User: I'm looking at a minibinder against the SpoU-type methyltransferase domain of a tRNA/rRNA methyltransferase from Myxococcia. Here are the two chains.
Target: MPLRPRPDRHVFPTLPRRPIRMVLDGVSYLPNIGTMFRLCDAFRVERLYVCGYDLEPHRRRLLSAAAGTVGWVPWESRPDALGVVRESREAGYTVAAIELAEGSVAPESMRTDAPMCLVIGAERHGVSAEVLSLADQLVEIPSDGFGGSINLTTAAAIVLYAASRGYPLPPDP
Starting binder: RVNQRVLIQLESFFRVFLKKKEMEIFLRQVRENLGSVEKLKELFQRYYDRAMEKFGDELSEDFKKELKEQFEIHMKALS

Here is the predicted structure of the unmutated complex.
């Protein structure tokens, strides 16, 4: 399989992004937030929302964790995920929450027929109950192993890869 | 005329450097200058210089070089 050429860095800022909003609901471990920046760059998502975690005292550490992607990825800090989810639904986004729950689908079975608001929750608490109540689909990664849950950024990477297949990017100029 | 995708990325870039109240002031200044690419570039340059003055001692030379290249690429692409 031939490698895909990387976008020209001088044109990259003007290129379209996938209509996926990535929402971190209460995620507070800065290395995980930094990895989420890199994932949102790699999959060219529309915007990363860091919700329910006060980043103000940690701006320097965030800069270190996000490294070069801080300049490429549109992002914002919000007081809670619920507000972002509500705004997204009103803007025509469907909400997908990454959660182990009854009625979930595997990542490859996600609906991608509308712009997506994709939510992943805190390491210990998962997605907040209010956000789950607004989810149009629940997405889980099937696990056949004995061990505990996989790292949230690993889960996000798997789901973002699957979602990206439903939101192809136009060819780069 | 201002490329909106580039503008969004520049605003997001500064979000890591600015405290909450500083960011609110910055965004208001961006909105006040949307009619002039030249004024927007002057605004972004002032904030960039200030950010590097405040944070530069804490960053490696290689990382500062990468940030400068990213910033210059976005500034050129803004219009």
């Amino acid at each position: 399989m031939p490698l895909r050429p990387r976008p020209d860095r001088h044109v990259f800022p003007t290129l379209p992004r996938r209509p996926i909003r990535m929402v971190l609901d209460g995620v507070s471990y800065l290395p995980n937030i930094g990895t989420m920046f890199r994932l949102c760059d790699a999959f060219r998502v529309e915007r990363l929302y860091v919700c329910g975690y006060d980043l103000e005292p940690h701006r320097r550490r965030l800069l270190s964790a996000a490294a070069g992607t801080v300049g490429w990825v549109p992002w914002e800090s919000r007081p809670d995920a619920l507000g972002v989810v509500r705004e997204s639904r009103e803007a025509g986004y469907t909400v997908a929450a990454i959660e182990l729950a009854e009625g979930s689908v595997a990542p490859e079975s996600m609906r991608t027929d509308a712009p997506m608001c994709l939510v992943i929750g805190a390491e210990r608490h998962g997605v907040s109950a209010e956000v789950l109540s607004l989810a149009d689909q629940l997405v889980e990664i099937p696990s056949d192993g004995f061990g505990g849950s996989i790292n949230l950024t690993t889960a996000a990477a798997i789901v973002l890869y699957a979602a990206s297949r439903g939101y192809p990017l136009p060819p780069d100029p | 005329r201002v490329n909106q995708r580039v503008l969004i990325q520049l605003e997001s870039f500064f979000r890591v450097f600015l405290k909450k109240k500083e960011m609110e002031i910055f965004l208001r200044q961006v909105r006040e200058n949307l009619g002039s690419v030249e004024k927007l570039k002057e605004l972004f340059q002032r904030y960039y210089d200030r950010a590097m003055e405040k944070f530069g001692d804490e960053l490696s030379e290689d990382f500062k070089k990468e940030l400068k290249e990213q910033f210059e690429i976005h500034m050129k692409a803004l219009s």
How does the binder sit, and what kind of evidence is this?

Advisor: Both the structures and the effects we'll discuss are computed, judged at the predicted binding interface, and not measured. The binder is a 79-residue helical protein, and helices 1 and 4 supply most of the contacts. On helix 1, V6 and Q9 lie against the target's P13, S12 and R15 meet its W75, and F13 and V16 cover a greasy patch including L62, L63 and V70. On helix 4, E66 and E69 pair with the target's R9, while Q70 and H74 reach G68, G71 and W72. Between them, K20 and E58 approach the target's E56 and R60. This design is the first parent.

User: Start with helix 4. E66 forms a salt bridge with the target's R9. Give me a call on E66N: keep, cut, or indifferent?

Advisor: Indifferent; predicted binding is flat, so the parent stays. N66 loses the salt bridge and only grazes the target's G68. Asparagine has no charge to offer R9, but E69 still pairs with that arginine, which may be why the loss costs little.

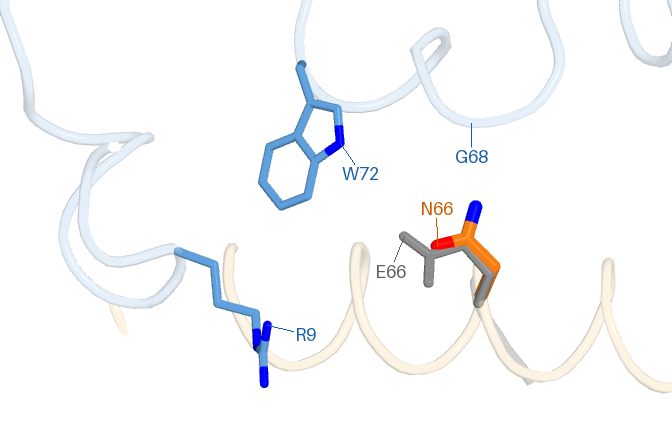
E66N, with the old side chain in gray, the new one in orange and the target's R9, G68 and W72 in blue. Each close-up shows one of several predicted models, with close polar atoms joined by dashes; the text counts only contacts that most of the models share.

User: Now a double mutant, S12A with K19P. S12 on helix 1 packs against the target's P74 and W75 and hydrogen-bonds W75 through both its side chain and its backbone. K19, in the loop after that helix, only skims E56 and R59. Is this variant a weaker or stronger partner for the target?

Advisor: Apparently neither; it is predicted to match the parent, which stays. A12 keeps the backbone hydrogen bond to W75 and the contact with P74, but has no hydroxyl for the side-chain bond. P19 still only skims its neighbors. The surviving backbone bond may soften the loss, though the pair can't show what either change does alone.

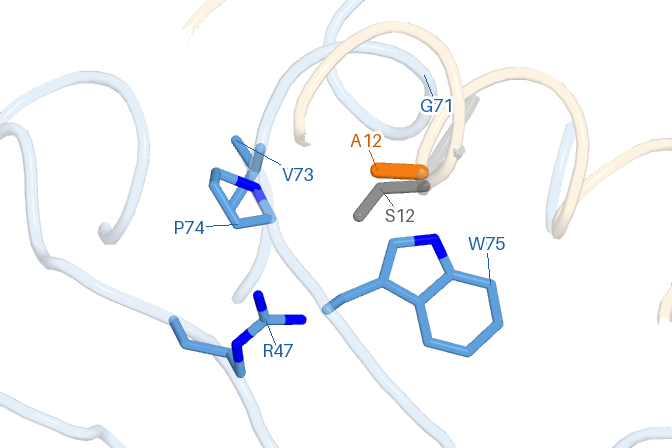
S12A, shown with the target's R47, G71, V73, P74 and W75.

User: Next, F13Q with K19Y. F13 sits mid-helix 1 against the target's V70 and G71, and K19 is the loop lysine again. Would this mutant bind the target less well than the parent?

Advisor: Yes, much less well, by prediction, so the parent stays. Q13 has only slight contact with V70 and G71, while Y19 now packs on the target's E56 and R59. Putting a polar side chain against a greasy valine is a plausible cost, but with two changes made together, the blame can't be assigned.

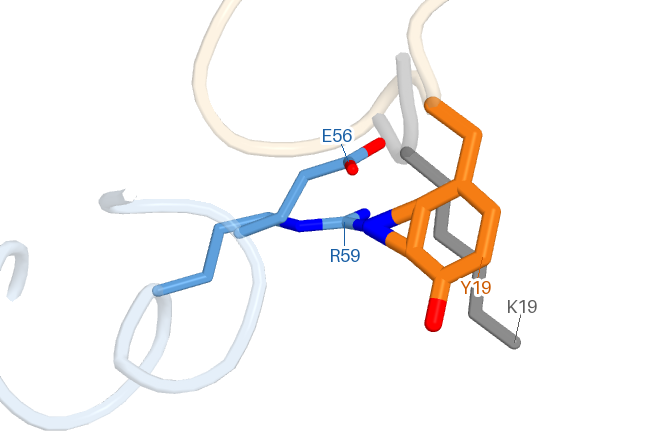
K19Y, shown with the target's E56 and R59.

User: What about V6L with L59Q? V6, near the start of helix 1, packs on the target's P13 and T14. L59, in the loop before helix 4, packs on the target's L63. Would the pair tighten or loosen the grip on the target?

Advisor: Loosen it, the model expects; the parent stays. L6 makes only light contact with P13, and Q59 little more with L63. Nearby, R5 loses its hydrogen bond to the backbone of T14. Glutamine is a polar replacement beside a greasy leucine, which may hurt, but the two changes aren't separated here.

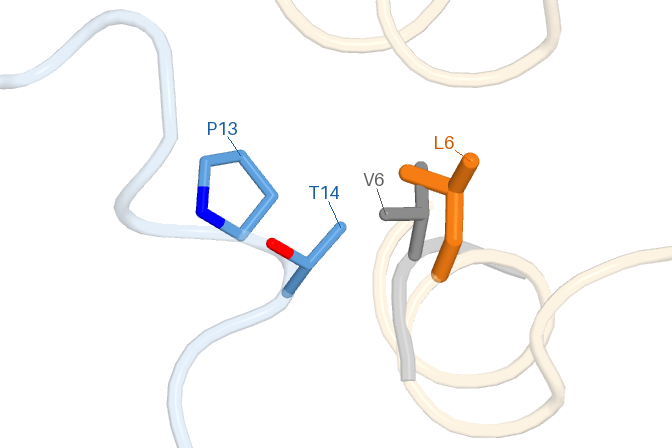
V6L, shown with the target's P13 and T14.

User: Back to E66, the salt-bridge partner of the target's R9. Give me a call on E66Y: keep, cut, or indifferent?

Advisor: Cut; binding is predicted to worsen, and the parent stays. Y66 packs on the target's G68 but no longer pairs with R9. Losing that charge can't be the whole story, because E66N lost it too and came out level. Tyrosine's bulk may be the difference: here Q70 also loses its hydrogen bond to the backbone of G68.

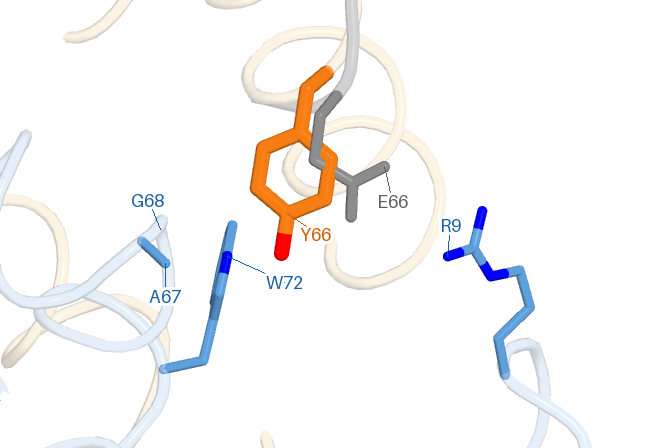
E66Y, shown with the target's R9, A67, G68 and W72.

User: K20 opens helix 2, and its backbone hydrogen-bonds the target's E56. Is the K20R mutant a weaker or stronger partner?

Advisor: Neither, as far as the prediction shows; the parent stays. R20 keeps the backbone bond and adds salt bridges to the target's D54 and E56. Arginine's positive charge suits those acids, yet the extra pairing brings no predicted gain, and the contacts don't say why.

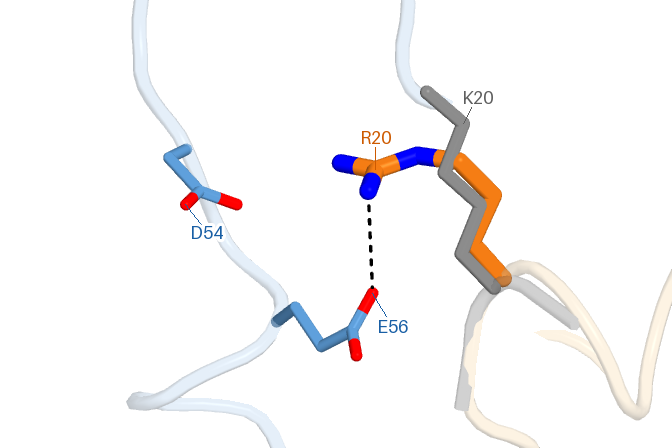
K20R, shown with the target's D54 and E56.

User: Another pair, L67K and A77L, both on helix 4. L67 just brushes the target's V70, and A77, near the chain's end, just brushes T14. Would this variant bind less well than the parent?

Advisor: Yes, less well, in the model's view, so the parent stays. K67 hydrogen-bonds the backbone of the target's A67 and G68, and L77 packs on P13 and T14. Those are new contacts, but V6 lets go of T14 and Q70 loses its bond to G68. The gains may simply displace existing contacts; which change matters more is unknown.

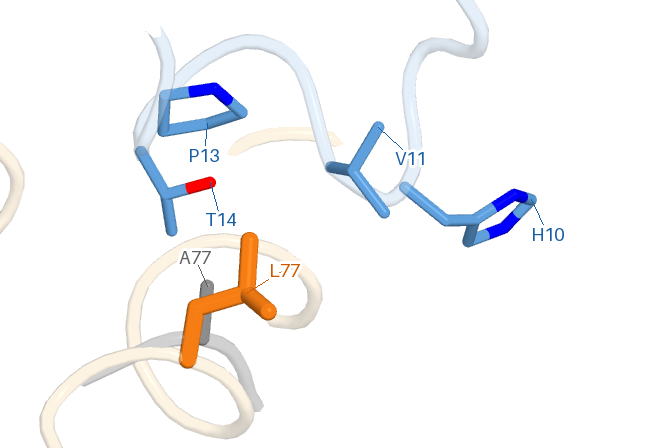
A77L, shown with the target's H10, V11, P13 and T14.

User: F13 again, this time alone: F13L, where the phenylalanine packs on the target's V70 and G71. Would it tighten or loosen the grip?

Advisor: Loosen it, by prediction; the parent stays. L13 barely reaches V70 and G71. Leucine is still greasy but smaller and not aromatic, so the site seems to use phenylalanine's larger, flat ring. This change stands alone, so the predicted loss belongs to it.

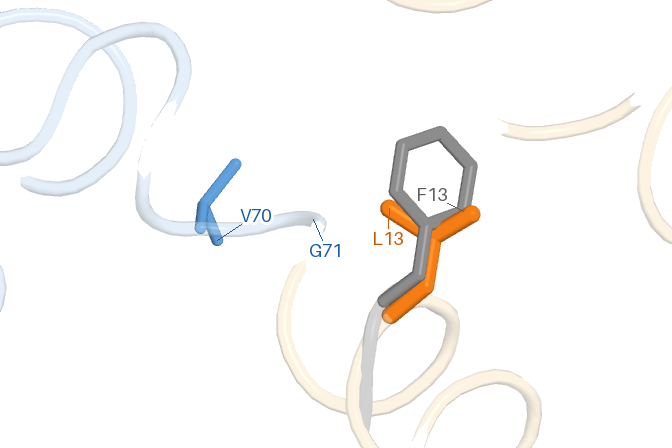
F13L, shown with the target's V70 and G71.

User: Consider S12T with K20Y. S12 has its two kinds of hydrogen bond to the target's W75, and K20 has its backbone bond to E56. Keep, cut, or indifferent?

Advisor: Cut; predicted binding worsens a great deal, and the parent stays. T12 still packs on P74 and W75 but loses both hydrogen bonds. Y20 gains hydrogen bonds to the target's D54 and S77 and to the backbone of L55 and E56. Threonine's extra bulk may disturb the fit at W75, but the pair doesn't isolate it.

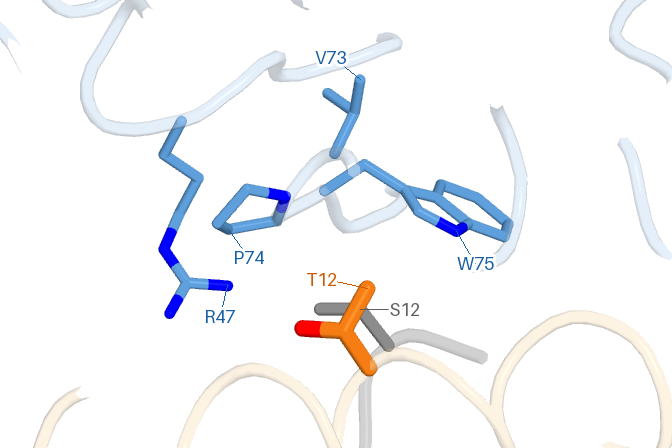
S12T, shown with the target's R47, V73, P74 and W75.

User: And V6A on its own, where V6 packs on the target's P13 and T14? Is that mutant a weaker or stronger partner?

Advisor: Weaker, and by a wide margin in the prediction; the parent stays. A6 has no lasting contact with the target, and Q9 also comes away from P13. Alanine is probably too small to fill the space valine occupies.

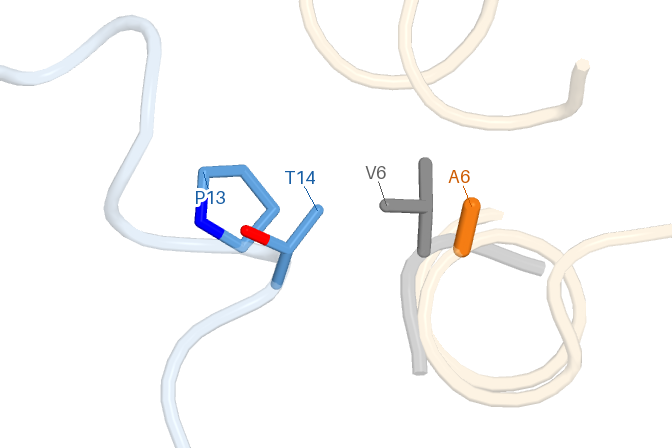
V6A, shown with the target's P13 and T14.

User: Further along helix 1, V16 packs on the target's L62, L63 and V70. Would V16M bind less well than the parent?

Advisor: No, it is predicted to bind better, so V16M becomes the new parent. M16 keeps all three contacts and adds the target's F37 and W75. Methionine's longer, greasy side chain likely covers more of this patch. One blemish is that the binder's R15 now lies near the target's R47, a like charge.

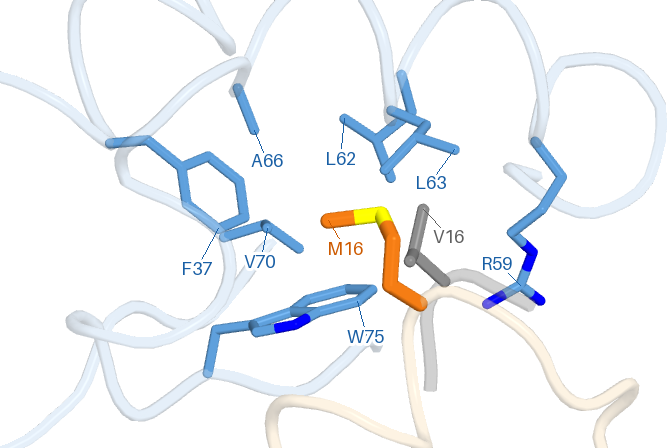
V16M, shown with the target's F37, R59, L62, L63, A66, V70 and W75.

User: On that parent, take F63L with A77N, both on helix 4. F63 packs on the target's L63 and A67, while A77 only brushes H10 and T14. Would the pair tighten or loosen the grip?

Advisor: Tighten it, according to the model, and both changes carry forward into the new parent. The binder's L63 keeps A67 but gives up the target's L63. N77 packs on T14 and hydrogen-bonds the backbone of H10, which alanine's side chain cannot do. That new bond is a plausible help, though the two changes were never separated.

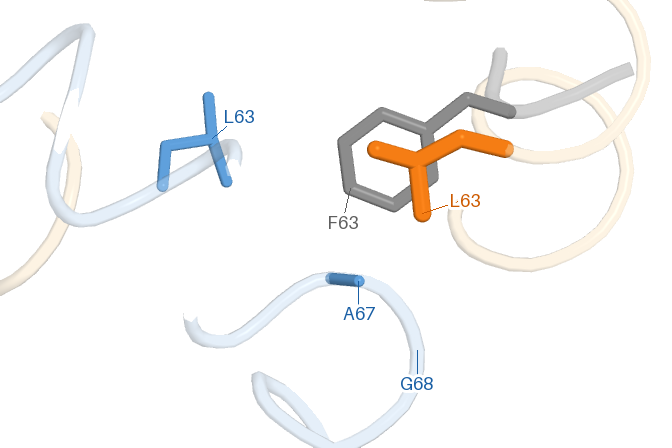
F63L, shown with the target's L63, A67 and G68.

User: E69 on helix 4 also makes a salt bridge with the target's R9. Give me a call on E69W: keep, cut, or indifferent?

Advisor: Cut; binding is predicted to worsen, and the parent stays. W69 packs on R9 and W72, but it carries no negative charge to pair with the arginine. That lost pairing is the likely cost, and the new packing doesn't appear to repay it.

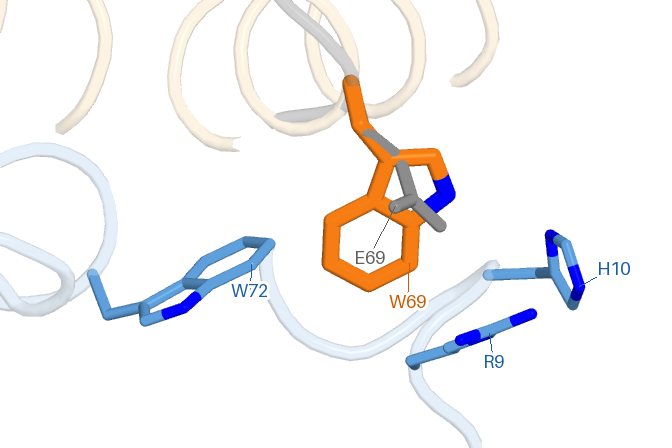
E69W, shown with the target's R9, H10 and W72.

User: Now F13V with L63Y. In this parent, F13 packs on the target's V70, and the binder's L63 on A67. Is the mutant a weaker or stronger partner?

Advisor: Much weaker, the prediction says, so the parent stays. V13 still touches V70, and Y63 gains contact with the target's L63 plus hydrogen bonds to the backbone of L63 and A67. The contact list therefore doesn't explain the drop. Valine is smaller than phenylalanine, which may matter, but Y63 could share the blame.

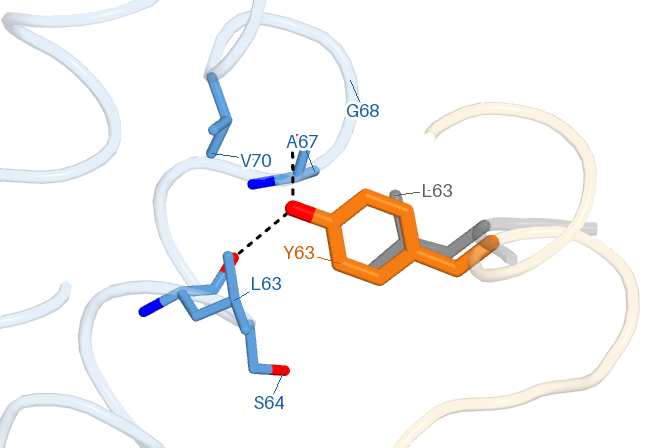
L63Y, shown with the target's L63, S64, A67, G68 and V70.

User: Last, K20Y with L63E. K20 holds the target's E56 through its backbone, and the binder's L63 packs on A67. Would this variant bind less well than the parent?

Advisor: Yes, less well, by prediction; the parent stays. Y20 keeps the backbone bond and adds hydrogen bonds to D54, S77 and the backbone of L55. E63 still packs on A67, but L67 loses V70. A charged glutamate beside alanine is a poor match in polarity, a possible reason, though the pair leaves it open.

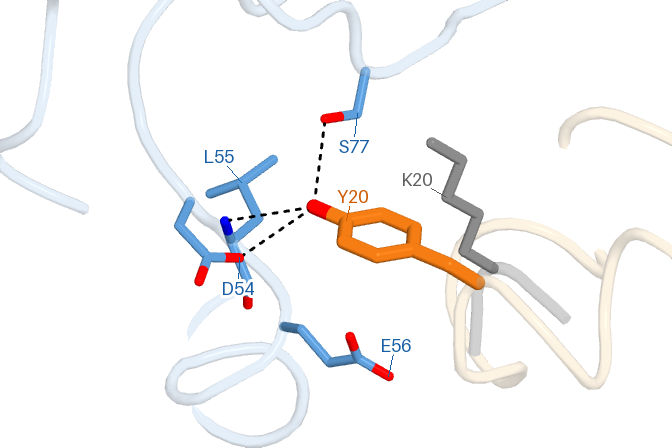
K20Y, shown with the target's D54, L55, E56 and S77.

User: So where does that leave the best design?

Advisor: It is the start plus V16M, F63L and A77N, predicted to bind far better than the starting design, with a confidently predicted interface.
Final binder: RVNQRVLIQLESFFRMFLKKKEMEIFLRQVRENLGSVEKLKELFQRYYDRAMEKFGDELSEDLKKELKEQFEIHMKNLS

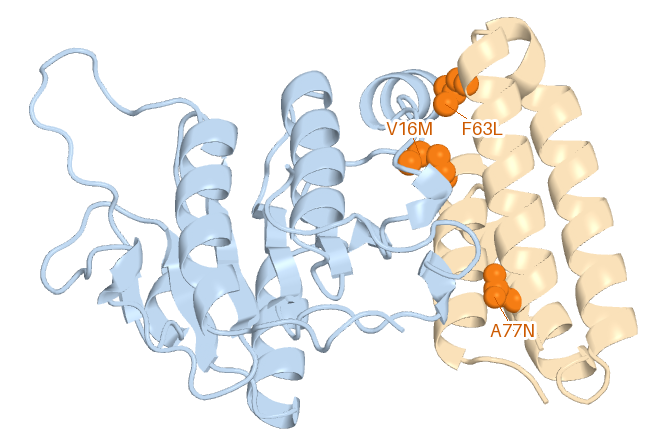
The whole final complex, with the target in pale blue, the binder in pale orange and the side chains that differ from the start as orange spheres.

User: What does this target want from a binder, then?

Advisor: The predictions favor a greasy helix 1 that fits closely. Position 16 wants a long, flexible, nonpolar side chain to cover the target's F37, L62, L63, V70 and W75. Position 13 favors phenylalanine: leucine alone is predicted to be worse, and glutamine and valine both sat in much weaker pairs. Position 6 favors valine against P13 and T14; alanine clearly falls short, and leucine did poorly alongside another change.

Around the target's R9, keep the negative charge at E69. E66 is more forgiving, since asparagine is tolerated, but tyrosine isn't favored. At position 12, stay small near W75: alanine came out level in a pair, while threonine appeared in a much weaker one. At position 20, lysine or arginine serves equally well, and tyrosine was in two losing pairs, never tested alone.

Leucine at 63 and asparagine at 77 are favored together, with their separate shares unknown. Above all, avoid judging a change by its new contacts alone: several mutants here gained hydrogen bonds or packing and were still predicted to bind less well.